Biochemist: The target is an ERAP1-like C-terminal domain-containing protein from Halocaridina rubra: MNVYTSQRYMLDLIIPLYESTASQESYDNVQQQQLNTLATAWACGLGYDDCIEMAVNLYAKWMKDPDDISIINPNIKKTVYCTAIAEGGGKDWEFAWSKYLEAESSFERGKLLEAMGCTRNTEILHRYLEKAFTKGSRIKQMDALVVFYSVAKNVVGRDVAWNFLRQNGRSIYEQ

The starting nanobody, numbered sequentially along its chain, is: QVQLVESGGGLVQPGRSLRLSCAASGYSISGFRAAWYRQAPGKQRELVASITKSGLTNYADSVKGRFTISRDNGKNTVYLQMNSLKPEDTAVYYCNVGYYLYWGQGTQVTVSS

Predicted complex (target, then binder):
């Protein structure tokens, strides 16, 4: 079976599903909410422009009104954070960092921690890894692997993570 | 099956220009983010430029003001205009659509006296 044929087939299913669920204000049906979550994650993750632009716009609104927790629906927060940071620059990353430091919920901290690994700026990714593996950092030792995996699965982050591991392997092991 | 074919690379002198093209076949890329990456020998792959259908663009700091990404959805093609080329721009340039979905084979750009 050709990988490209399977990817095309998946896109033909996901795009209509994303479009049909994206405009809903509320979900009376758990299955429908789960479908929107899935379709949004796949559509944005595969680089569908309508999804990317939605995520970038919602994140920008949140940056302008940081205390309004209603701007981004909870079920798509993970995808919106990652996508906006992937398409953004240093200011988008630093906003996520500030929100990570403020977050009281472990679920919200986890979403932000993963999303900060989505930046396409390799200098930021390197510094993020350093933050995660520095003693006394604001990132807990148990969460350092989340940072590493988030960077490693990033399209530009695999080599950054590999080089970091090569250069710092003893230090990582001791932590 | 989807194919991305890059063209327009070559050997040029510093200060000159090249225009890279990435022609897609087998699927319309008009709804998807497109990007150019590059990789020099011994270095990590880096994002050069990206573009969405509405024109949201991102550029690496090292190429800002010199390179312009564009797309022609009617031709199912993505372009990279590279002006004021420097030796440090020497690399294999890869076209990418949909973050991980499709990659071209790469085209060599060499900037040398």
């Amino acid at each position: 079976m050709n990988v490209y044929t399977s990817q095309r087939y998946m896109l033909d299913l996901i795009i209509p599903l994303y479009e049909s669920t994206a405009s809903q204000e509320s979900y009376d049906n758990v299955q429908q909410q789960q479908l929107n979550t899935l379709a949004t994650a796949w559509a944005c993750g595969l680089g569908y422009d309508d999804c990317i632009e939605m995520a970038v716009n919602l994140y920008a609104k949140w940056m302008k009104d940081p205390d309004d927790i209603s701007i981004i629906n909870p079920n798509i927060k993970k995808t919106v954070y990652c996508t906006a940071i992937a398409e953004g620059g240093g200011k988008d990353w630093e906003f996520a960092w500030s929100k990570y430091l403020e977050a009281e919920s472990s679920f919200e901290r986890g979403k932000l921690l993963e999303a900060m690994g989505c930046t396409r700026n390799t200098e930021i990714l390197h510094r993020y890894l350093e933050k995660a593996f520095t003693k006394g950092s604001r990132i807990k030792q148990m969460d350092a692997l989340v940072v590493f995996y988030s960077v490693a699965k990033n399209v530009v982050g695999r080599d950054v993570a590999w080089n970091f591991l090569r250069q710092n392997g003893r230090s990582i092991y001791e932590q | 099956q989807v194919q991305l074919v890059e063209s327009g690379g070559g050997l040029v002198q510093p200060g000159r220009s090249l225009r890279l093209s990435c022609a897609a076949s087998g699927y319309s890329i008009s709804g998807f983010r497109a990007a150019w990456y590059r990789q020099a020998p011994g270095k990590q792959r880096e994002l050069v430029a990206s573009i969405t259908k509405s024109g949201l663009t991102n550029y690496a700091d090292s190429v800002k003001g010199r390179f312009t990404i564009s797309r022609d959805n009617g031709k199912n093609t993505v372009y990279l205009q590279m002006n004021s080329l420097k030796p440090e721009d020497t690399a294999v340039y890869y076209c990418n659509v949909g973050y991980y979905l499709y990659w071209g084979q790469g085209t060599q750009v060499t900037v040398s006296s």

Structural biologist: Every structure and binding outcome here is a computed prediction, not a measurement.

Biochemist: Is T57I, in the binder's CDR2, predicted to harm or help the complex?

Structural biologist: It helps, and carries forward. Neither side chain holds steady contact with the target. Binder Asn58 gains a hydrogen bond to target Glu87 while bonds to target Asp49 and Glu53 disappear, so the contacts offer no clear explanation.

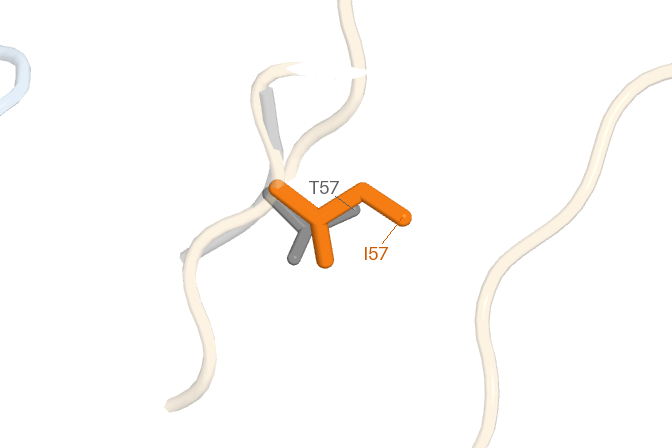
T57I, with no target residue near enough to draw; close-ups show old side chains gray, new ones orange and target residues blue. In every panel, a dashed line is a polar contact in that particular model; the text counts only contacts that most of the models share.

Biochemist: Do L101A and Y102F, in CDR3, enhance predicted affinity over the parent sequence?

Structural biologist: No, it falls sharply. Binder Leu101 rests against target Gln7, Leu11 and Leu46, and binder Tyr102 against target Tyr4. The variant has no reliable placement; lost hydrophobic bulk or the missing hydroxyl could be responsible.

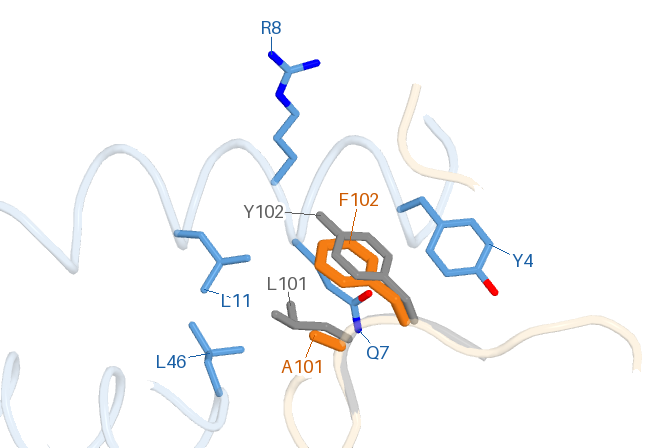
L101A and Y102F near target Tyr4, Gln7, Leu11 and Leu46.

Biochemist: Do L101G and Y102R bring stronger predicted binding?

Structural biologist: No, it weakens greatly, and the binding mode is uncertain. Glycine removes the side chain covering the target's leucines, and arginine puts a charge beside target Tyr4. Either could hurt.

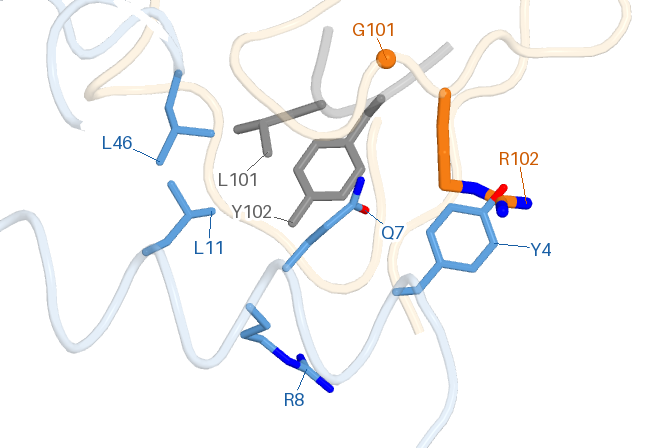
L101G and Y102R overlaid on the parent pose, near target Tyr4, Leu11 and Leu46.

Biochemist: In CDR1, are S28T and F32Y harmful or helpful in the model?

Structural biologist: Very harmful, leaving no dependable pose. Binder Ser28 has no steady contact, whereas Phe32 nestles among target Leu11, Ile15, Gly47 and Tyr48. A hydroxyl may suit that greasy patch poorly, though the replacements aren't tested separately.

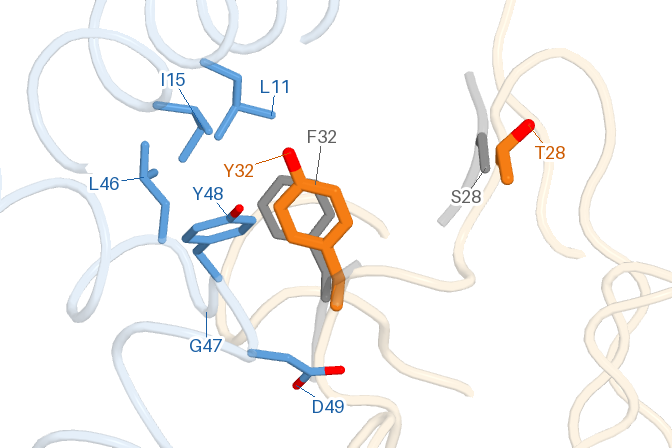
S28T and F32Y with target Leu11, Ile15, Gly47 and Tyr48.

Biochemist: Does pairing R33Q in CDR1 with S54N in CDR2 enhance computed affinity?

Structural biologist: Yes, greatly, and both join the parent sequence. Binder Arg33 forms a salt bridge with target Glu87 but sits near the target's positive Arg120. Neutral glutamine still hydrogen-bonds to Glu87, and binder Tyr37 and Ser50 now bond to Arg120. Binder Asn54, like serine, bonds to target Glu53. Relieved repulsion is plausible, but the credit belongs to the pair.

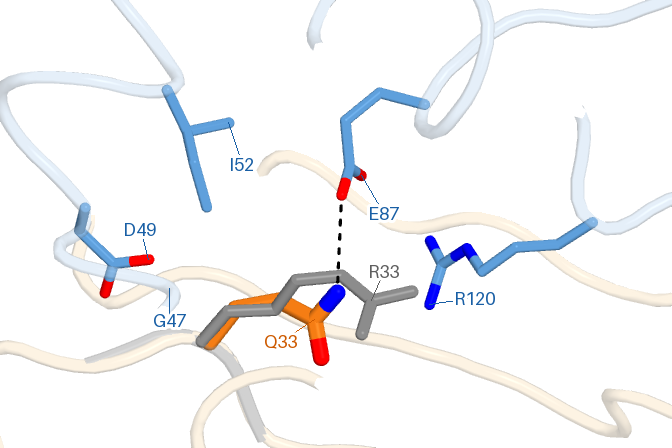
R33Q with target Asp49, Ile52, Glu87 and Arg120.

Biochemist: Is stronger binding expected from G31L in CDR1 with K53H in CDR2?

Structural biologist: No, far weaker. Binder Gly31 bonds backbone to backbone with target Asp49, and binder Lys53 forms a salt bridge with target Asp50. The variant finds no convincing fit. Leucine may crowd the backbone, and mostly neutral histidine is a poor substitute for lysine's charge.

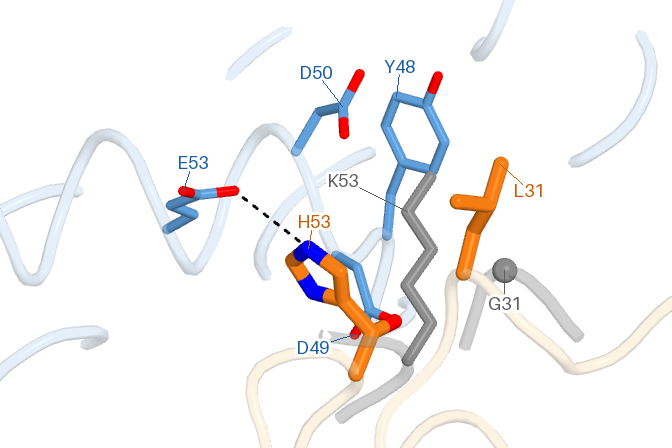
G31L and K53H beside target Asp49, Asp50 and Glu53.

Biochemist: Are K53R and L101S predicted to harm or help?

Structural biologist: They do substantial harm, and the pose becomes unreliable. Arginine keeps the charge facing target Asp50 but changes its shape, while small, polar serine replaces the leucine against target Gln7 and Leu11. Neither can be blamed alone.

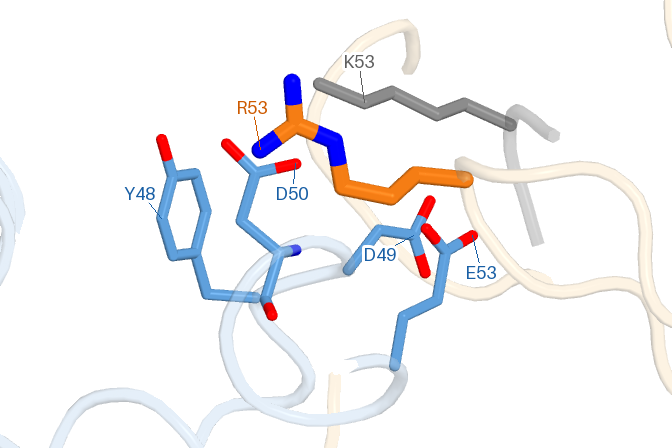
K53R superimposed on the parent pose, near target Asp49, Asp50 and Glu53.

Biochemist: Does the CDR1 replacement Y27I enhance modelled affinity?

Structural biologist: No, it diminishes it. Binder Tyr27 lies against target Arg8 and Leu11, which isoleucine only grazes. The ring's reach and broad face seem useful here.

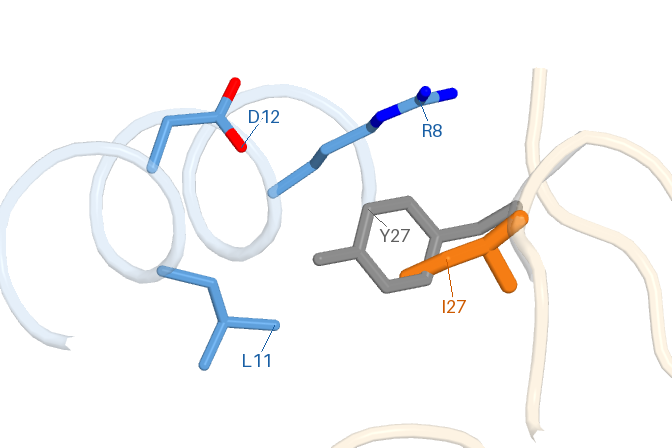
Y27I near target Arg8, Leu11 and Asp12.

Biochemist: Does Y99G, in CDR3, strengthen predicted binding?

Structural biologist: No, binding weakens. Binder Tyr99 contacts target Gly47, Ile52, Glu87 and Arg120, and hydrogen-bonds to Glu87. Glycine offers a backbone bond to target Leu46, apparently too little compensation in this sequence.

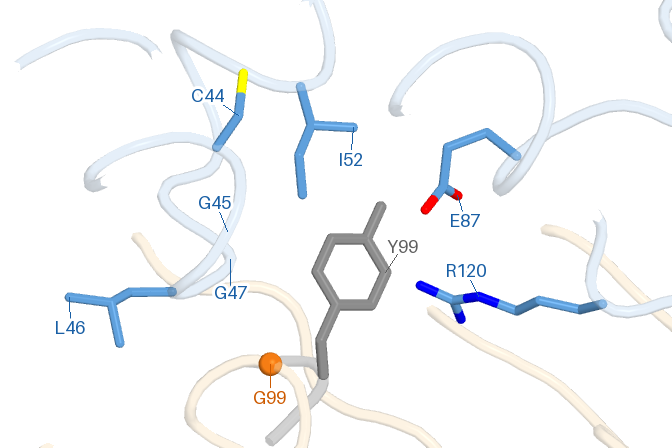
Y99G with target Leu46, Gly47, Ile52, Glu87 and Arg120.

Biochemist: Is Y99G combined with G55S, in CDR2, harmful or helpful in the prediction?

Structural biologist: Helpful, so both carry forward. Binder Gly99 just brushes target Gly45, Leu46 and Gly47, and position 55 has no steady contact before or after. CDR1 shifts its contacts: binder Tyr27 and Ser28 engage target Gln7, and binder Phe32 reaches target Met10. Since Y99G alone loses ground, Ser55 makes the difference in this pairing, perhaps by influencing loop shape.

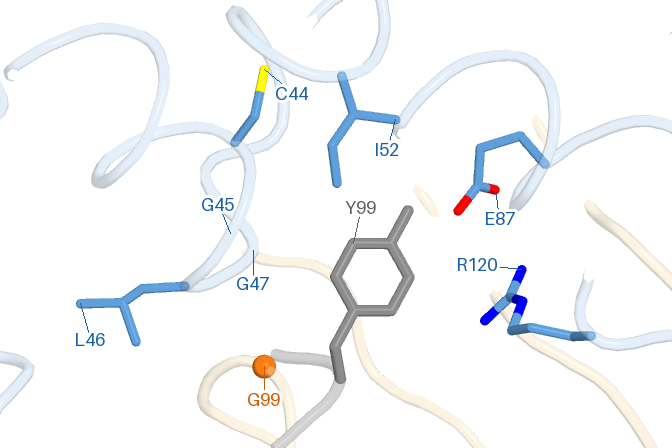
Y99G with target Gly45, Leu46, Gly47 and Glu87.

Biochemist: Do Q33N and K53T enhance expected affinity?

Structural biologist: No, it drops steeply, with no trustworthy pose. Binder Gln33 bonds to target Glu87, which shorter asparagine may not reach. Binder Lys53 now pairs with both target Asp50 and Glu53, salt bridges threonine cannot make.

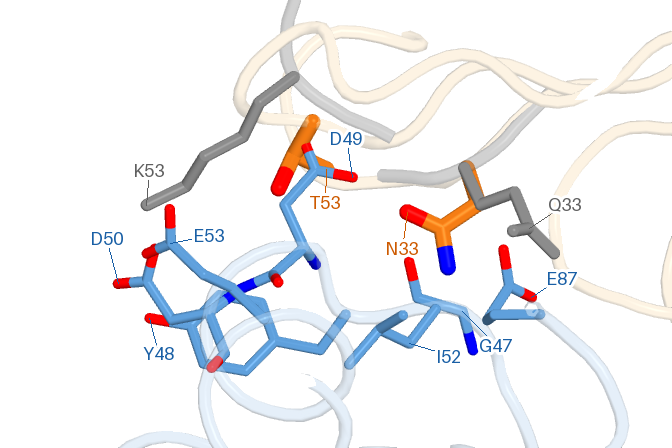
Q33N and K53T overlaid on the parent pose, with target Asp50, Glu53 and Glu87.

Biochemist: Do F32T and the CDR3 replacement G98N yield stronger computed binding?

Structural biologist: No, much weaker, and the placement is uncertain. Threonine probably cannot fill binder Phe32's seat among target Met10, Leu11, Ile15 and Tyr48. Asparagine also adds bulk where binder Gly98 skims target Leu46.

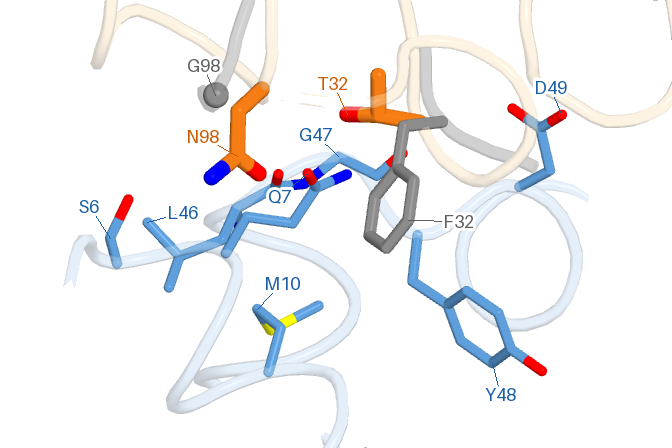
F32T and G98N superimposed on the parent pose, near target Met10, Leu46 and Tyr48.

Biochemist: Are S28N in CDR1 and Y100M in CDR3 modelled as harmful or helpful?

Structural biologist: Harmful. Binder Met100 preserves tyrosine's contact with target Val155, but Asn28 loses serine's backbone bond to target Gln7. Binder Phe32 also lets go of target Met10 and Asp49. A disturbed CDR1 could explain it, though either replacement might be the cause.

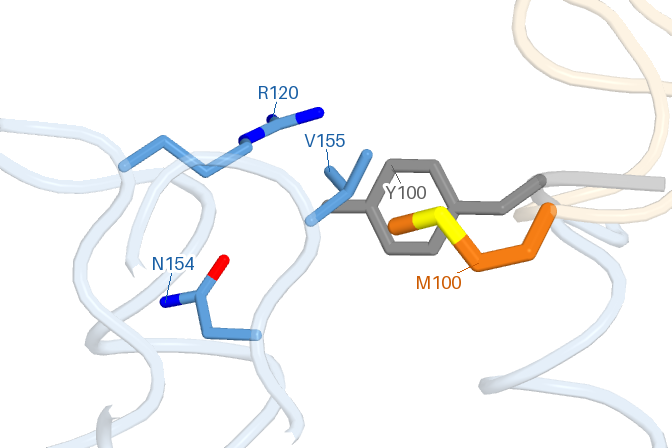
Y100M near target Arg120, Asn154 and Val155.

Biochemist: Does L56E, in CDR2, enhance predicted affinity?

Structural biologist: No, it is greatly diminished. Binder Leu56 leans on target Val56, and with glutamate no credible pose emerges. A negative charge probably suits neither that hydrophobic spot nor nearby target Glu53.

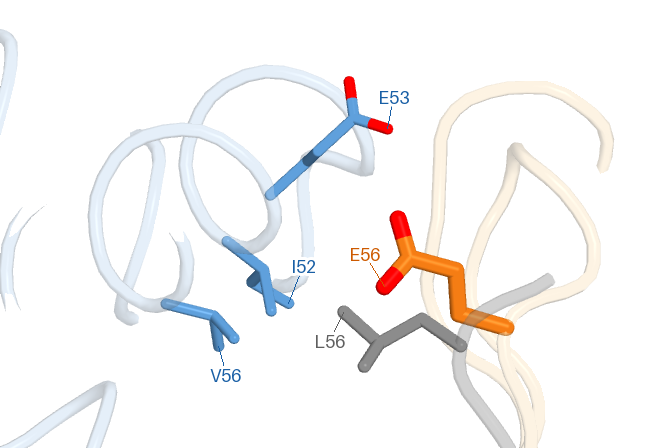
L56E overlaid on the parent pose, with target Ile52, Glu53 and Val56.

Biochemist: Should we expect stronger binding from Y27G?

Structural biologist: No, weaker. Glycine gives up binder Tyr27's contact with target Gln7. Binder Ser28 also loses its bond there, and Phe32 loses target Met10 and Ile15. The ring may help position CDR1.

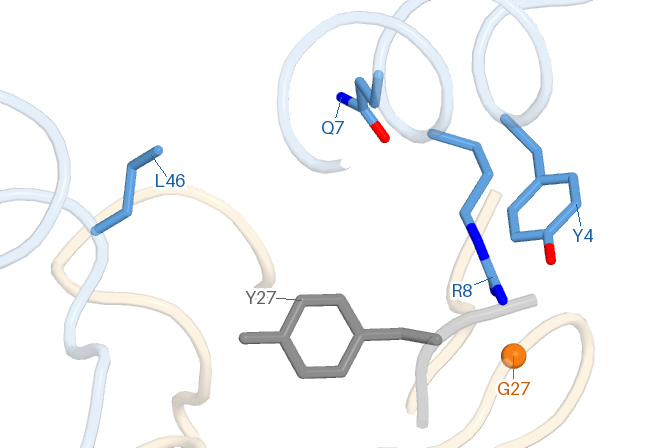
Y27G near target Tyr4, Gln7 and Arg8.

Biochemist: Are G31P and L101P predicted to harm or help?

Structural biologist: They harm it badly. Binder Pro31 keeps the backbone bond to target Asp49 and touches target Tyr48, but binder Phe32 loses target Gly47 and Tyr48. Binder position 101 trades target Leu46 for Val155. Proline's rigidity may distort either loop.

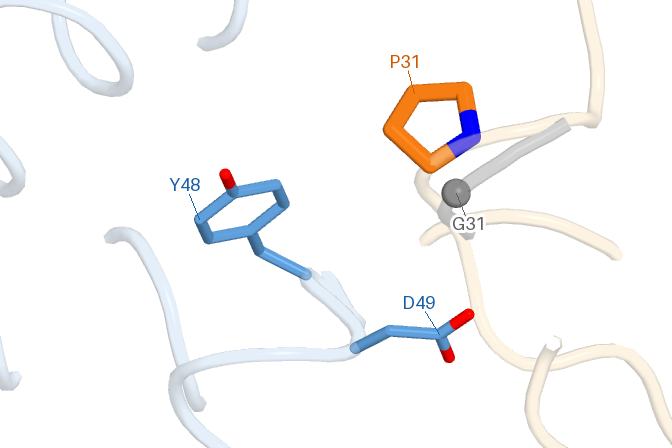
G31P beside target Tyr48 and Asp49.

Biochemist: Does N58Y, in CDR2, enhance computed affinity?

Structural biologist: No, it drops considerably. Binder Asn58 hydrogen-bonds to the backbone of target Glu87, while tyrosine makes only glancing contact with Glu87 and Gly88. Salt bridges from binder Lys53 to target Glu53 and binder Arg71 to target Asp49 also vanish. A compact polar group seems to fit better.

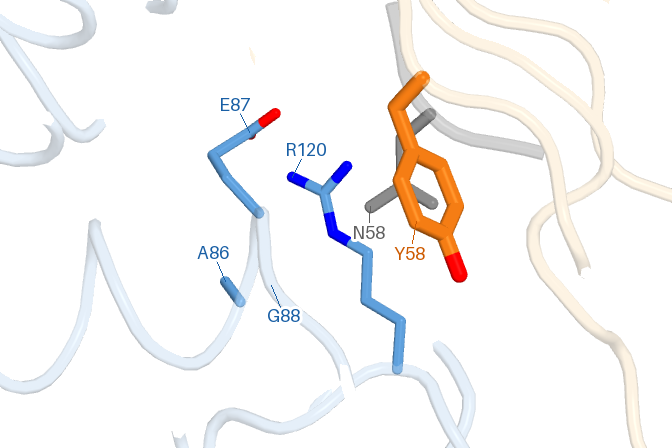
N58Y near target Ala86, Glu87, Gly88 and Arg120.

Biochemist: Do Y27F and F32G bring stronger modelled binding?

Structural biologist: No, far weaker, with the binding mode unresolved. Binder position 27 retains a ring that could meet target Gln7, but glycine strips away Phe32's extensive hydrophobic contact. That seems the likelier cause, though it isn't isolated.

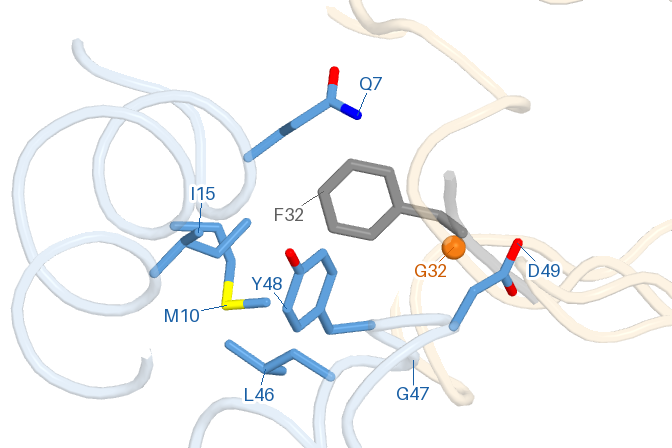
F32G superimposed on the parent pose, with target Met10, Ile15, Gly47 and Tyr48.

Biochemist: Which design comes out best, and what does this target want?

Structural biologist: The best carries R33Q, S54N, G55S, T57I and Y99G, and is predicted to bind far better than the start, with a confidently modelled interface: QVQLVESGGGLVQPGRSLRLSCAASGYSISGFQAAWYRQAPGKQRELVASITKNSLINYADSVKGRFTISRDNGKNTVYLQMNSLKPEDTAVYYCNVGGYLYWGQGTQVTVSS

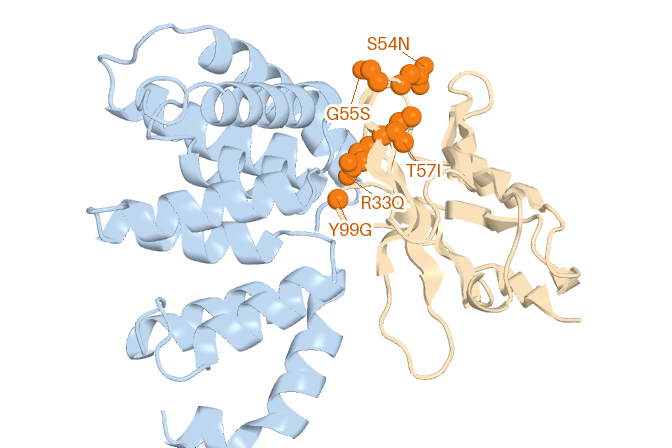
The final complex, target pale blue and binder pale orange, with side chains that differ from the start as orange spheres.

Structural biologist: The predictions favor phenylalanine at binder position 32, against target Met10, Leu11, Ile15 and Tyr48, with the neighboring backbone bonding to target Gly47 and Asp49. Binder Lys53 and Arg71 complement the target's acidic Asp49, Asp50 and Glu53, while neutral Gln33 appears to suit the spot between target Glu87 and Arg120. Single replacements support keeping the binder's aromatic Tyr27, hydrophobic Leu56 and compact, polar Asn58. Binder Tyr100 and Trp103 cover target Val155, and binder Leu101 covers target Leu46.

The predictions argue against an acid at binder position 56, a bulky ring at 58, and Gly99 without Ser55. Replacing binder Gly31, Phe32, Lys53 or Leu101 also looks risky, although that evidence comes entirely from paired replacements.